Our starting design is a nanobody that sits against small ubiquitin-related modifier 2-A, with its CDR2 running alongside a strand of the target and reaching toward the neighbouring helix. The structures are computed, and every statement about binding comes from a predicted assessment of the interface, not a measurement.

The target sequence is: MADDKPKEGVKTENNDHINLKVAGQDGSVVQFKIKRQTPLSKLMKAYCERQGLSMRQIRFRFDGQPINETDTPAQLEMEDEDTIDVFQQQTGGSF

The starting binder is: AVQLQASGGGFVQPGGSLRLSCAASGFTFDIYEMGWFRQAPGKEREFVSAIILDVEMMYYADSVKGRFTISRDNSKNTVYLQMNSLRAEDTATYYCAARTKSSTGGNPQEYFSYWGQGTQVTVSS

This is the structural model for those sequences.
Amino acid sequence: MADDKPKEGVKTENNDHINLKVAGQDGSVVQFKIKRQTPLSKLMKAYCERQGLSMRQIRFRFDGQPINETDTPAQLEMEDEDTIDVFQQQTGGSF
Amino acid sequence: AVQLQASGGGFVQPGGSLRLSCAASGFTFDIYEMGWFRQAPGKEREFVSAIILDVEMMYYADSVKGRFTISRDNSKNTVYLQMNSLRAEDTATYYCAARTKSSTGGNPQEYFSYWGQGTQVTVSS
């Protein structure tokens, strides 16, 4: 009789969601709680829609690194309470 | 049309907890986001927390972060605001609100187009 199989311990509220802060250009700090597997493009779109900003005119960075459309919190190894910074997109001929 | 019914307010001592509920009914298919606002006597209504339903992404005002948690039930017709470590400054009428995906930009209160009646939260020693 083998009963070493508890089906608990992976219910993972912390593993499903993390808290992220978004520091906006207007001086606001908005905290998001998002699933670790959700593409950050969803957060970026929601932020822009709420703030009336154009995603083409701003950039989101985590720890100085640009965030790509398909990146997830898990892929960027984000931790609870990490901050995403919003910067104005440079529109110029930089290569 | 969407109807929102808020409940769960009450009297609590500082440091205590309350859980507010907001039940949505009517044509709820178009609801994109639900949230909570509050208004204390003599003050402007302020944003508290919201959840974007399709991705279960939540966000919070700075004044309540770490103390309040927004969530929803499995039916997706009800959202909750779990309020912990309550302070006297949290005393207010709390309003549930909802918006559809067609709402855009502007002041947050303007793009939430559906509002429930308030429920009173009083934090006093």

Numbering is sequential along each chain, with no antibody scheme. Binder Met58 and Tyr60 pair their backbones with target Lys33 and Gln31. Binder Met57 rests on the target's hydrophobic Phe32, Ile34 and Leu43, while binder Tyr59 lies against target Val30, Phe32 and Arg50. At one edge, binder Glu56 meets target His17 and Lys35. Along the helix, binder Val55, Tyr32 and Tyr111 contact target Lys42, Glu49 and Arg50, respectively. Each variant is made from, and compared with, the best design so far, which we call the reference.

We begin with Met57Glu/Gly105Leu, which is predicted to be strongly deleterious. The model cannot place this binder with confidence. Glutamate would bring a charge onto target Phe32, Ile34 and Leu43, probably at a high cost in lost hydration. Binder Gly105 only grazes target Glu49 and Gly52, though leucine there could also disturb CDR3.

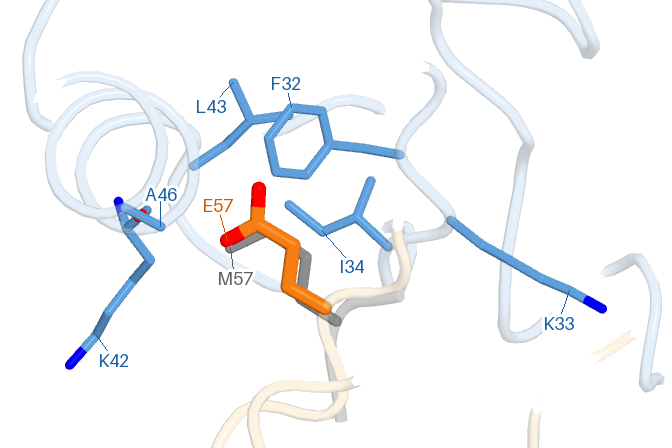
Met57Glu is overlaid on the reference pose near target Phe32, Ile34 and Leu43, with the old side chain gray, the new one orange and target residues blue. In every panel, a dashed line is a polar contact in that particular model; some don't hold up in repeat predictions, and the text doesn't count them.

With Glu33Gln/Tyr59Trp, computed binding goes down sharply, and no reliable pose emerges. Binder Glu33 hardly reaches target Arg50, whereas Tyr59 hydrogen-bonds to it and lies on target Val30 and Phe32. Tryptophan lacks the hydroxyl and may be too broad for this space, but we cannot separate its effect from the glutamine's.

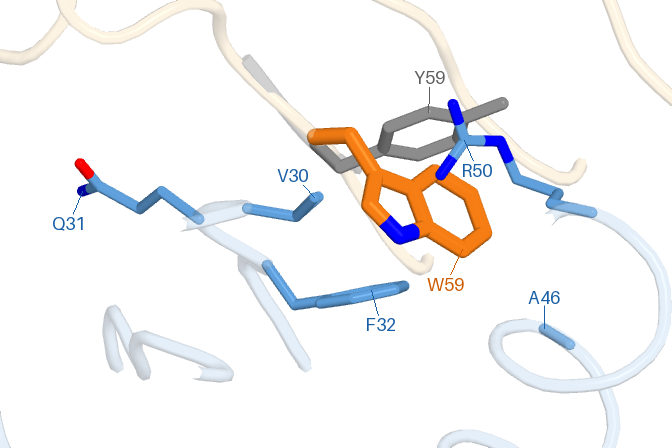
Tyr59Trp is laid onto the reference pose beside target Val30, Phe32 and Arg50.

Next comes Met57Asp/Met58Thr, and the modelled interaction gets much weaker. The new arrangement is uncertain, so we reason from the old one. Aspartate is short and charged, a poor substitute on a hydrophobic patch. Threonine could keep the backbone bond to target Lys33, but has less reach to cover that residue and target His17.

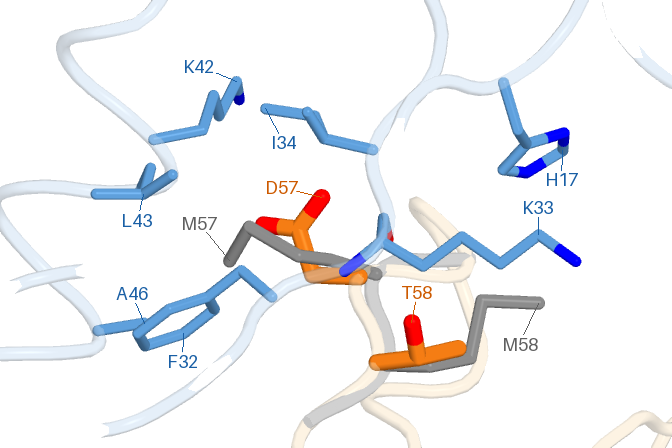
Met57Asp/Met58Thr appears on the reference pose with target His17, Phe32, Lys33 and Ile34.

Glu33Gln/Met57Gly is predicted to be highly deleterious, and its docking is unresolved. Glycine adds no charge; it removes the side chain that covers target Phe32, Ile34 and Leu43, and loosens the backbone. This suggests that filling the patch matters, although Glu33Gln has now appeared in two losing variants and may contribute.

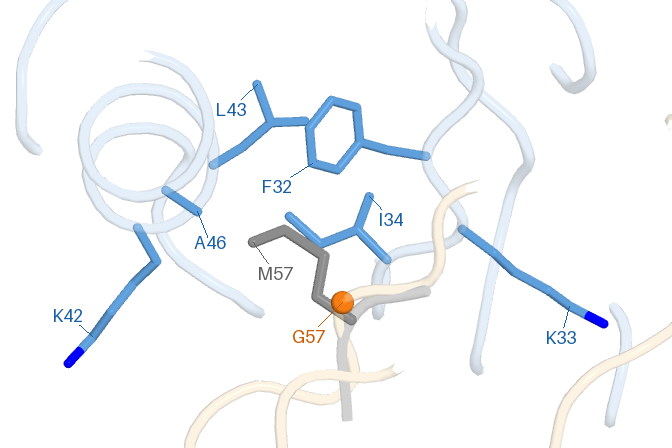
Met57Gly is superimposed on the reference pose facing target Phe32, Ile34 and Leu43.

For Glu56Leu/Met58Leu, computed binding goes down. Leucine cannot reproduce the salt bridge from binder Glu56 to target Lys35, and at position 58 its branching may fit target His17 and Lys33 less well than flexible methionine. There is no dependable pose in which to check either idea.

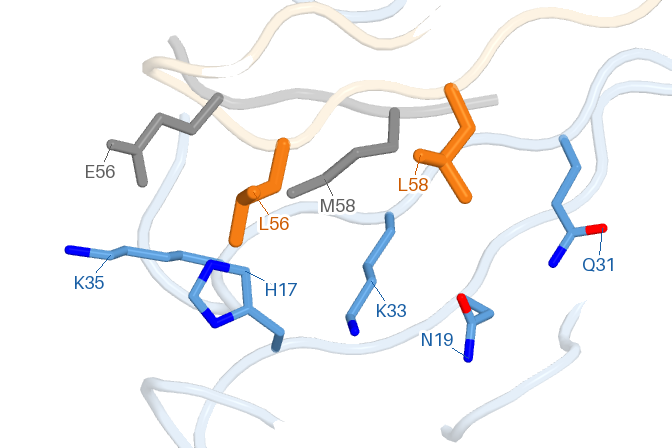
Glu56Leu/Met58Leu is shown with target His17, Lys33 and Lys35.

Val55Asn/Glu56Trp makes the modelled interaction far weaker and leaves the binder's position in doubt. Asparagine puts a polar amide where valine leans on target Lys42, and tryptophan puts a large neutral ring where glutamate pairs with target Lys35. Either exchange could unsettle this end of CDR2.

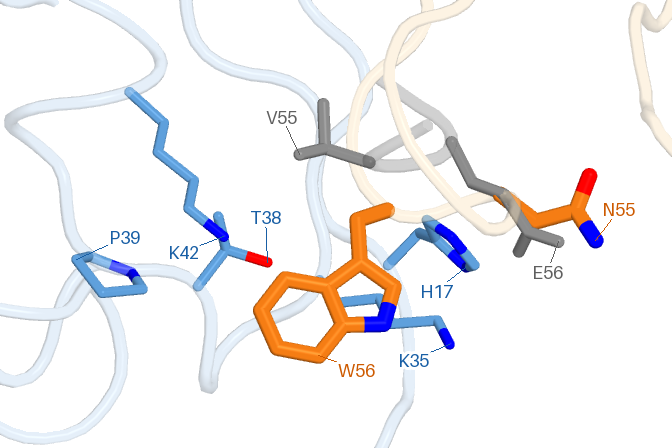
Val55Asn/Glu56Trp is drawn near target His17, Lys35 and Lys42.

The aromatic pair Glu56Tyr/Met58Phe is predicted to be deleterious. Rings can in principle lie against histidine and lysine, but no trustworthy pose shows them doing so here. The charge pairing with target Lys35 is given up, and rigid phenylalanine may adapt poorly to target His17 and Lys33.

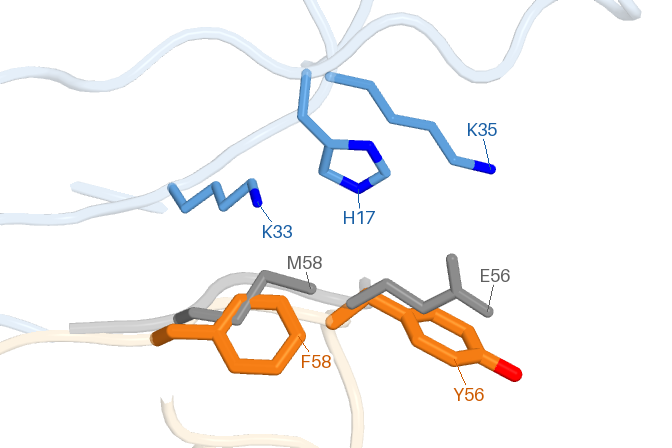
Glu56Tyr/Met58Phe appears beside target His17, Lys33 and Lys35.

When we try Met57Asp/Tyr111Arg, computed binding goes down steeply, and the complex has no well-defined geometry. Aspartate again replaces the methionine on the hydrophobic patch. Meanwhile binder Tyr111, which rests on target Arg50 and hydrogen-bonds to it, becomes a positive residue that may repel it.

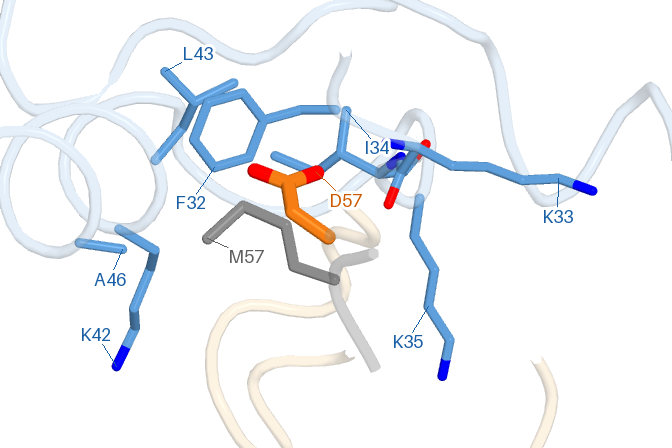
Met57Asp is set on the reference pose near target Phe32, Ile34 and Leu43.

Glu56Asp/Pro108Val is predicted to be strongly beneficial. The shorter Asp56 gives up the packing and salt bridge with target Lys35, but keeps the backbone hydrogen bond to target His17, adds another hydrogen bond to it and nestles against it. Binder Pro108 only brushes target Arg50, and Val108 has no lasting target contact. Elsewhere, binder Tyr59 gains contact with target Ala46. A closer fit to His17 is a plausible explanation, though valine may help indirectly by changing CDR3. Both mutations are carried forward in the new reference.

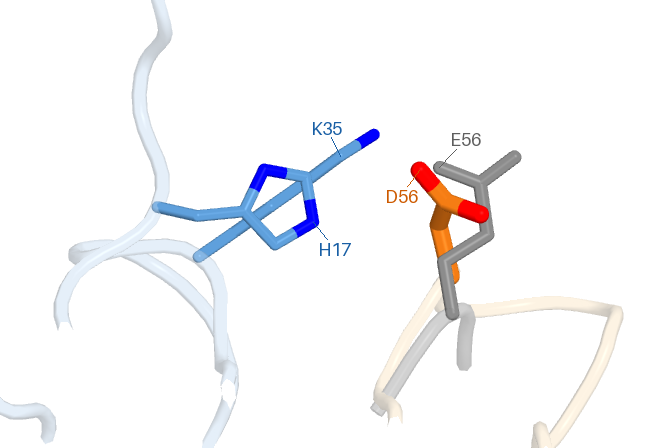
Glu56Asp is shown with target His17 and Lys35.

With Phe29Leu/Glu33Arg, the modelled interaction gets stronger. In the reference, binder Glu33 sits close to target Glu49, negative beside negative, and arginine turns that encounter into a salt bridge. Binder Arg99 loses its own bridge to Glu49, so the acid changes partners. Relief of repulsion is a likely reason for the gain. Neither residue at binder position 29 steadily touches the target, but an effect on CDR1 shape remains possible. This variant becomes the reference, keeping both mutations.

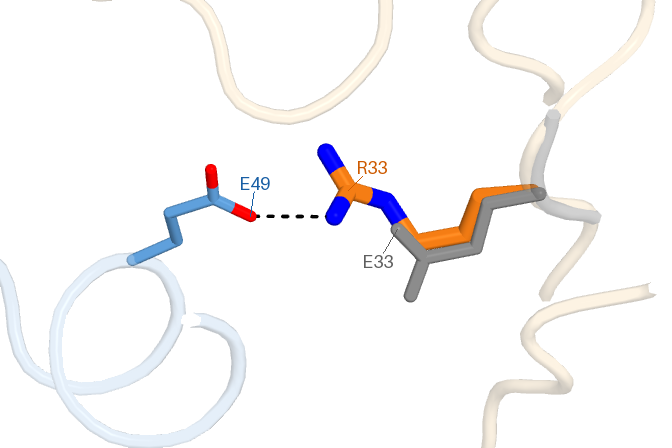
Glu33Arg is drawn with target Glu49.

On that background, Met57Asp/Tyr111Lys sends computed binding far down, with no convincing placement. Binder Met57 now touches target Lys42 as well as Phe32, Ile34 and Leu43, but the site remains largely nonpolar and probably inhospitable to aspartate. Lysine also removes the ring that lies across target Glu49 and Arg50.

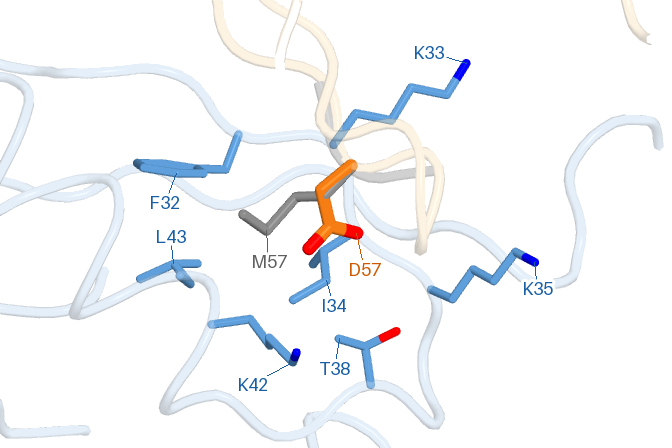
Met57Asp is overlaid on the reference pose among target Phe32, Ile34, Lys42 and Leu43.

Met57Trp/Tyr59Phe is predicted to be very deleterious, and the model settles on no clear pose. Both new residues are hydrophobic, so that property alone seems insufficient. Tryptophan may overfill the space between target strand and helix. Phenylalanine keeps a ring for target Val30, Phe32 and Ala46, but the cost of losing the hydroxyl is unknown.

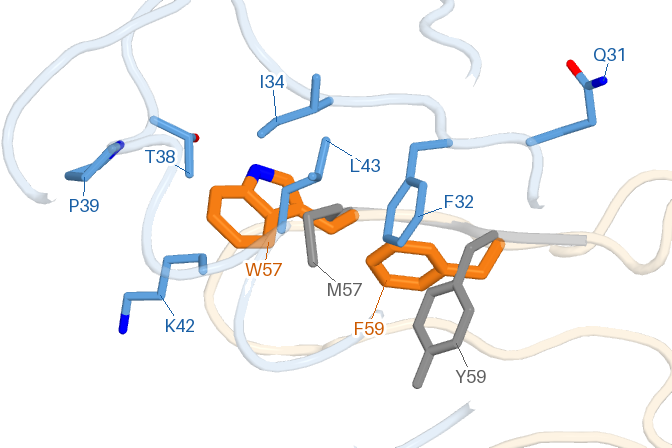
Met57Trp/Tyr59Phe is laid onto the reference pose near target Phe32, Ile34, Lys42 and Leu43.

For Arg33Asn/Val55Gln, the modelled interaction gets much weaker. Neutral asparagine cannot maintain the salt bridge to target Glu49, while glutamine is longer and more polar than the valine now resting on target Thr38. Both could matter, and the pose is too uncertain to reveal replacement contacts.

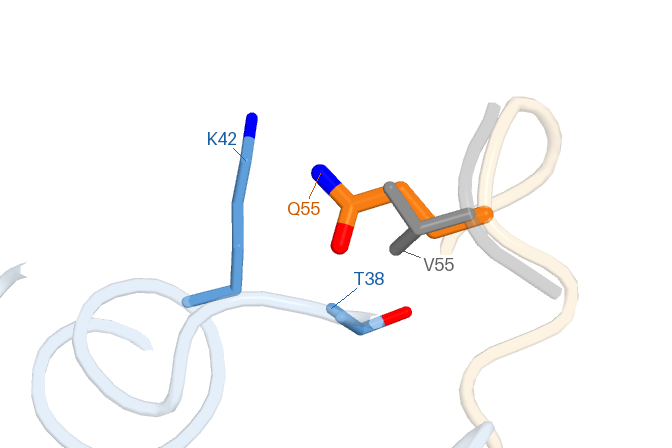
Val55Gln appears on the reference pose beside target Thr38 and Lys42.

Arg33Tyr/Met58Val lowers computed binding greatly and yields no reliable complex. Again the positive partner of target Glu49 disappears. Valine generally suits strands and could preserve the backbone bond to target Lys33, but may be too short to lie along that lysine as methionine does.

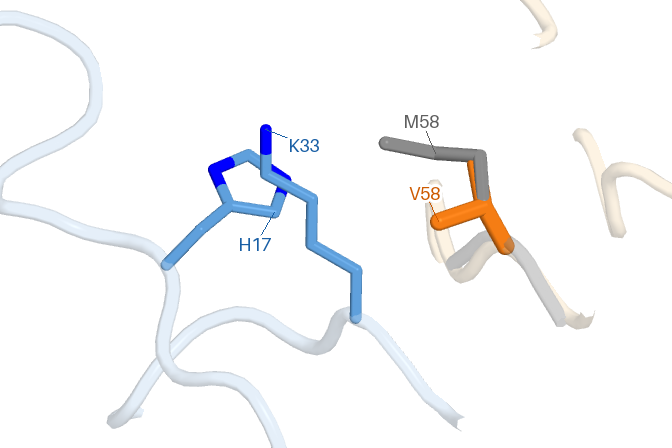
Met58Val is superimposed on the reference pose with target His17 and Lys33.

Now take Met57Leu/Tyr111Arg, which is predicted to be strongly deleterious. With the docking uncertain, we cannot tell whether leucine fits the hydrophobic patch. Its branched shape may be a problem, or the loss may come from replacing tyrosine with a positive charge next to target Arg50.

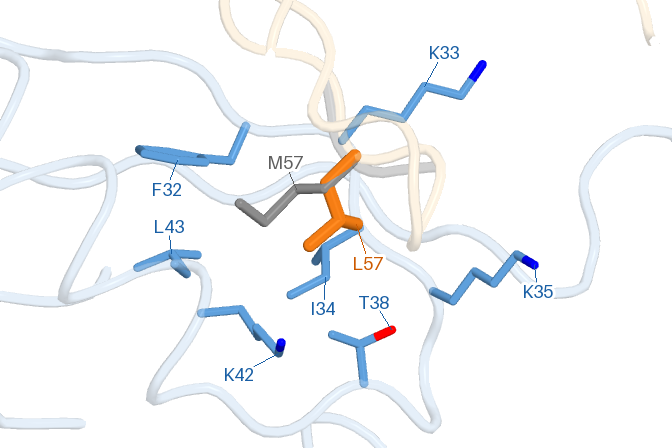
Met57Leu is set on the reference pose against target Phe32, Ile34, Lys42 and Leu43.

With Met58Thr/Tyr111Lys, computed binding goes down a long way, and the binder has no assured position. Threonine offers less surface to target Lys33. Lysine might pair with target Glu49, but target Arg50 is right next door, and a neutral ring probably suits that mixed surface better.

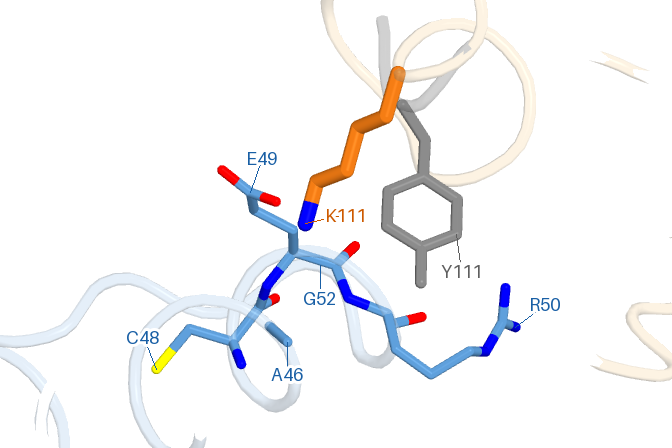
Tyr111Lys is overlaid on the reference pose near target Glu49 and Arg50.

Asp56Glu/Tyr111His makes the modelled interaction far weaker. Here we can inspect the new contacts. Glu56 regains the salt bridge to target Lys35 but retains only its backbone bond to target His17. His111 merely skims target Glu49, where tyrosine covers both Glu49 and Arg50, and binder Tyr59 loses contact with target Val30. The restored bridge evidently does not offset these changes, though we cannot divide the loss between the mutations.

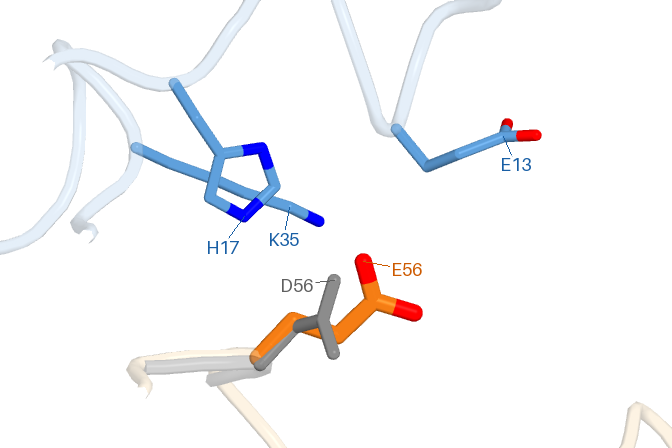
Asp56Glu is shown with target Glu13, His17 and Lys35.

Asp56Met/Met58Glu is predicted to be highly deleterious, with no dependable pose. Methionine cannot be expected to match aspartate's hydrogen bonding to target His17. Glutamate might attract target Lys33, but it replaces a nonpolar contact with that residue, and any attraction appears insufficient to compensate.

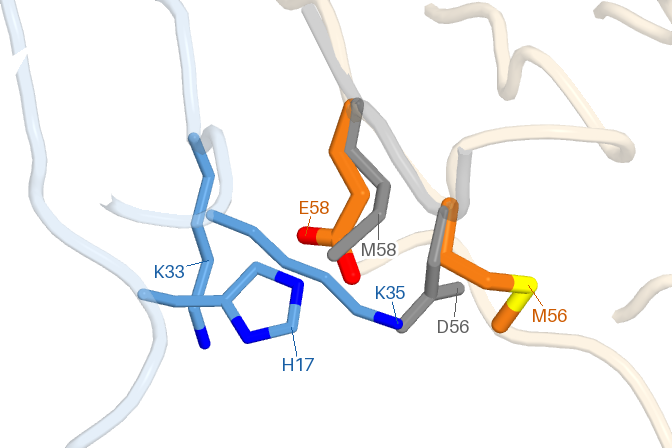
Asp56Met/Met58Glu is laid onto the reference pose beside target His17, Lys33 and Lys35.

The best design overall carries Phe29Leu/Glu33Arg/Glu56Asp/Pro108Val. Its predicted binding is far stronger than that of the starting design, and its interface is modelled with confidence.

Its sequence is: AVQLQASGGGFVQPGGSLRLSCAASGFTLDIYRMGWFRQAPGKEREFVSAIILDVDMMYYADSVKGRFTISRDNSKNTVYLQMNSLRAEDTATYYCAARTKSSTGGNVQEYFSYWGQGTQVTVSS

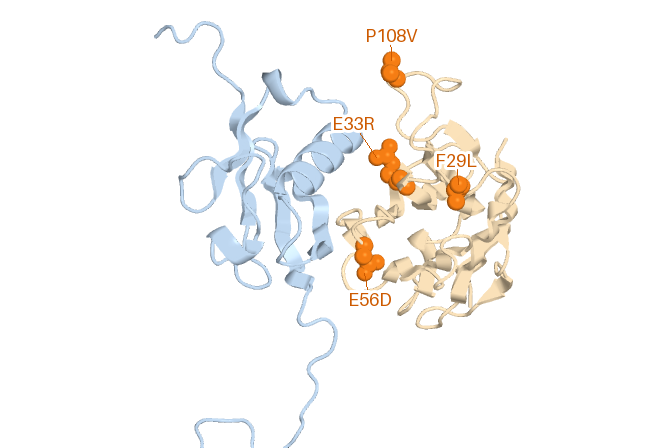
The whole final complex shows the target in pale blue and the binder in pale orange, with side chains that differ from the start as orange spheres.

So what does this target want from a binder? The predictions favor backbone pairing from binder positions 58 and 60 to target Lys33 and Gln31, supported by well-fitted side chains. They favor flexible, nonpolar Met57 on target Phe32, Ile34, Lys42 and Leu43, Met58 along target Lys33, and aromatic Tyr59 over target Val30, Phe32 and Ala46. Around that core, they favor small, nonpolar Val55 on target Thr38, a short acid at 56 for target His17, a positive arginine at 33 for target Glu49, and a tyrosine ring at 111 across target Glu49 and Arg50. The binder's framework also takes part, with Phe47 on target Arg50 and Asp62 hydrogen-bonded to target Gln31.

The predictions disfavor variants that put charge, great bulk or a gap at binder position 57, a polar amide at 55, a large neutral residue at 56, or a positive charge at 111. Because the mutations come in pairs, each of these preferences is an inference, and Leu29 and Val108 may contribute without steady contact. The pattern the predictions favor is to preserve the paired strand and its hydrophobic core while tuning side-chain length and charge at the rim.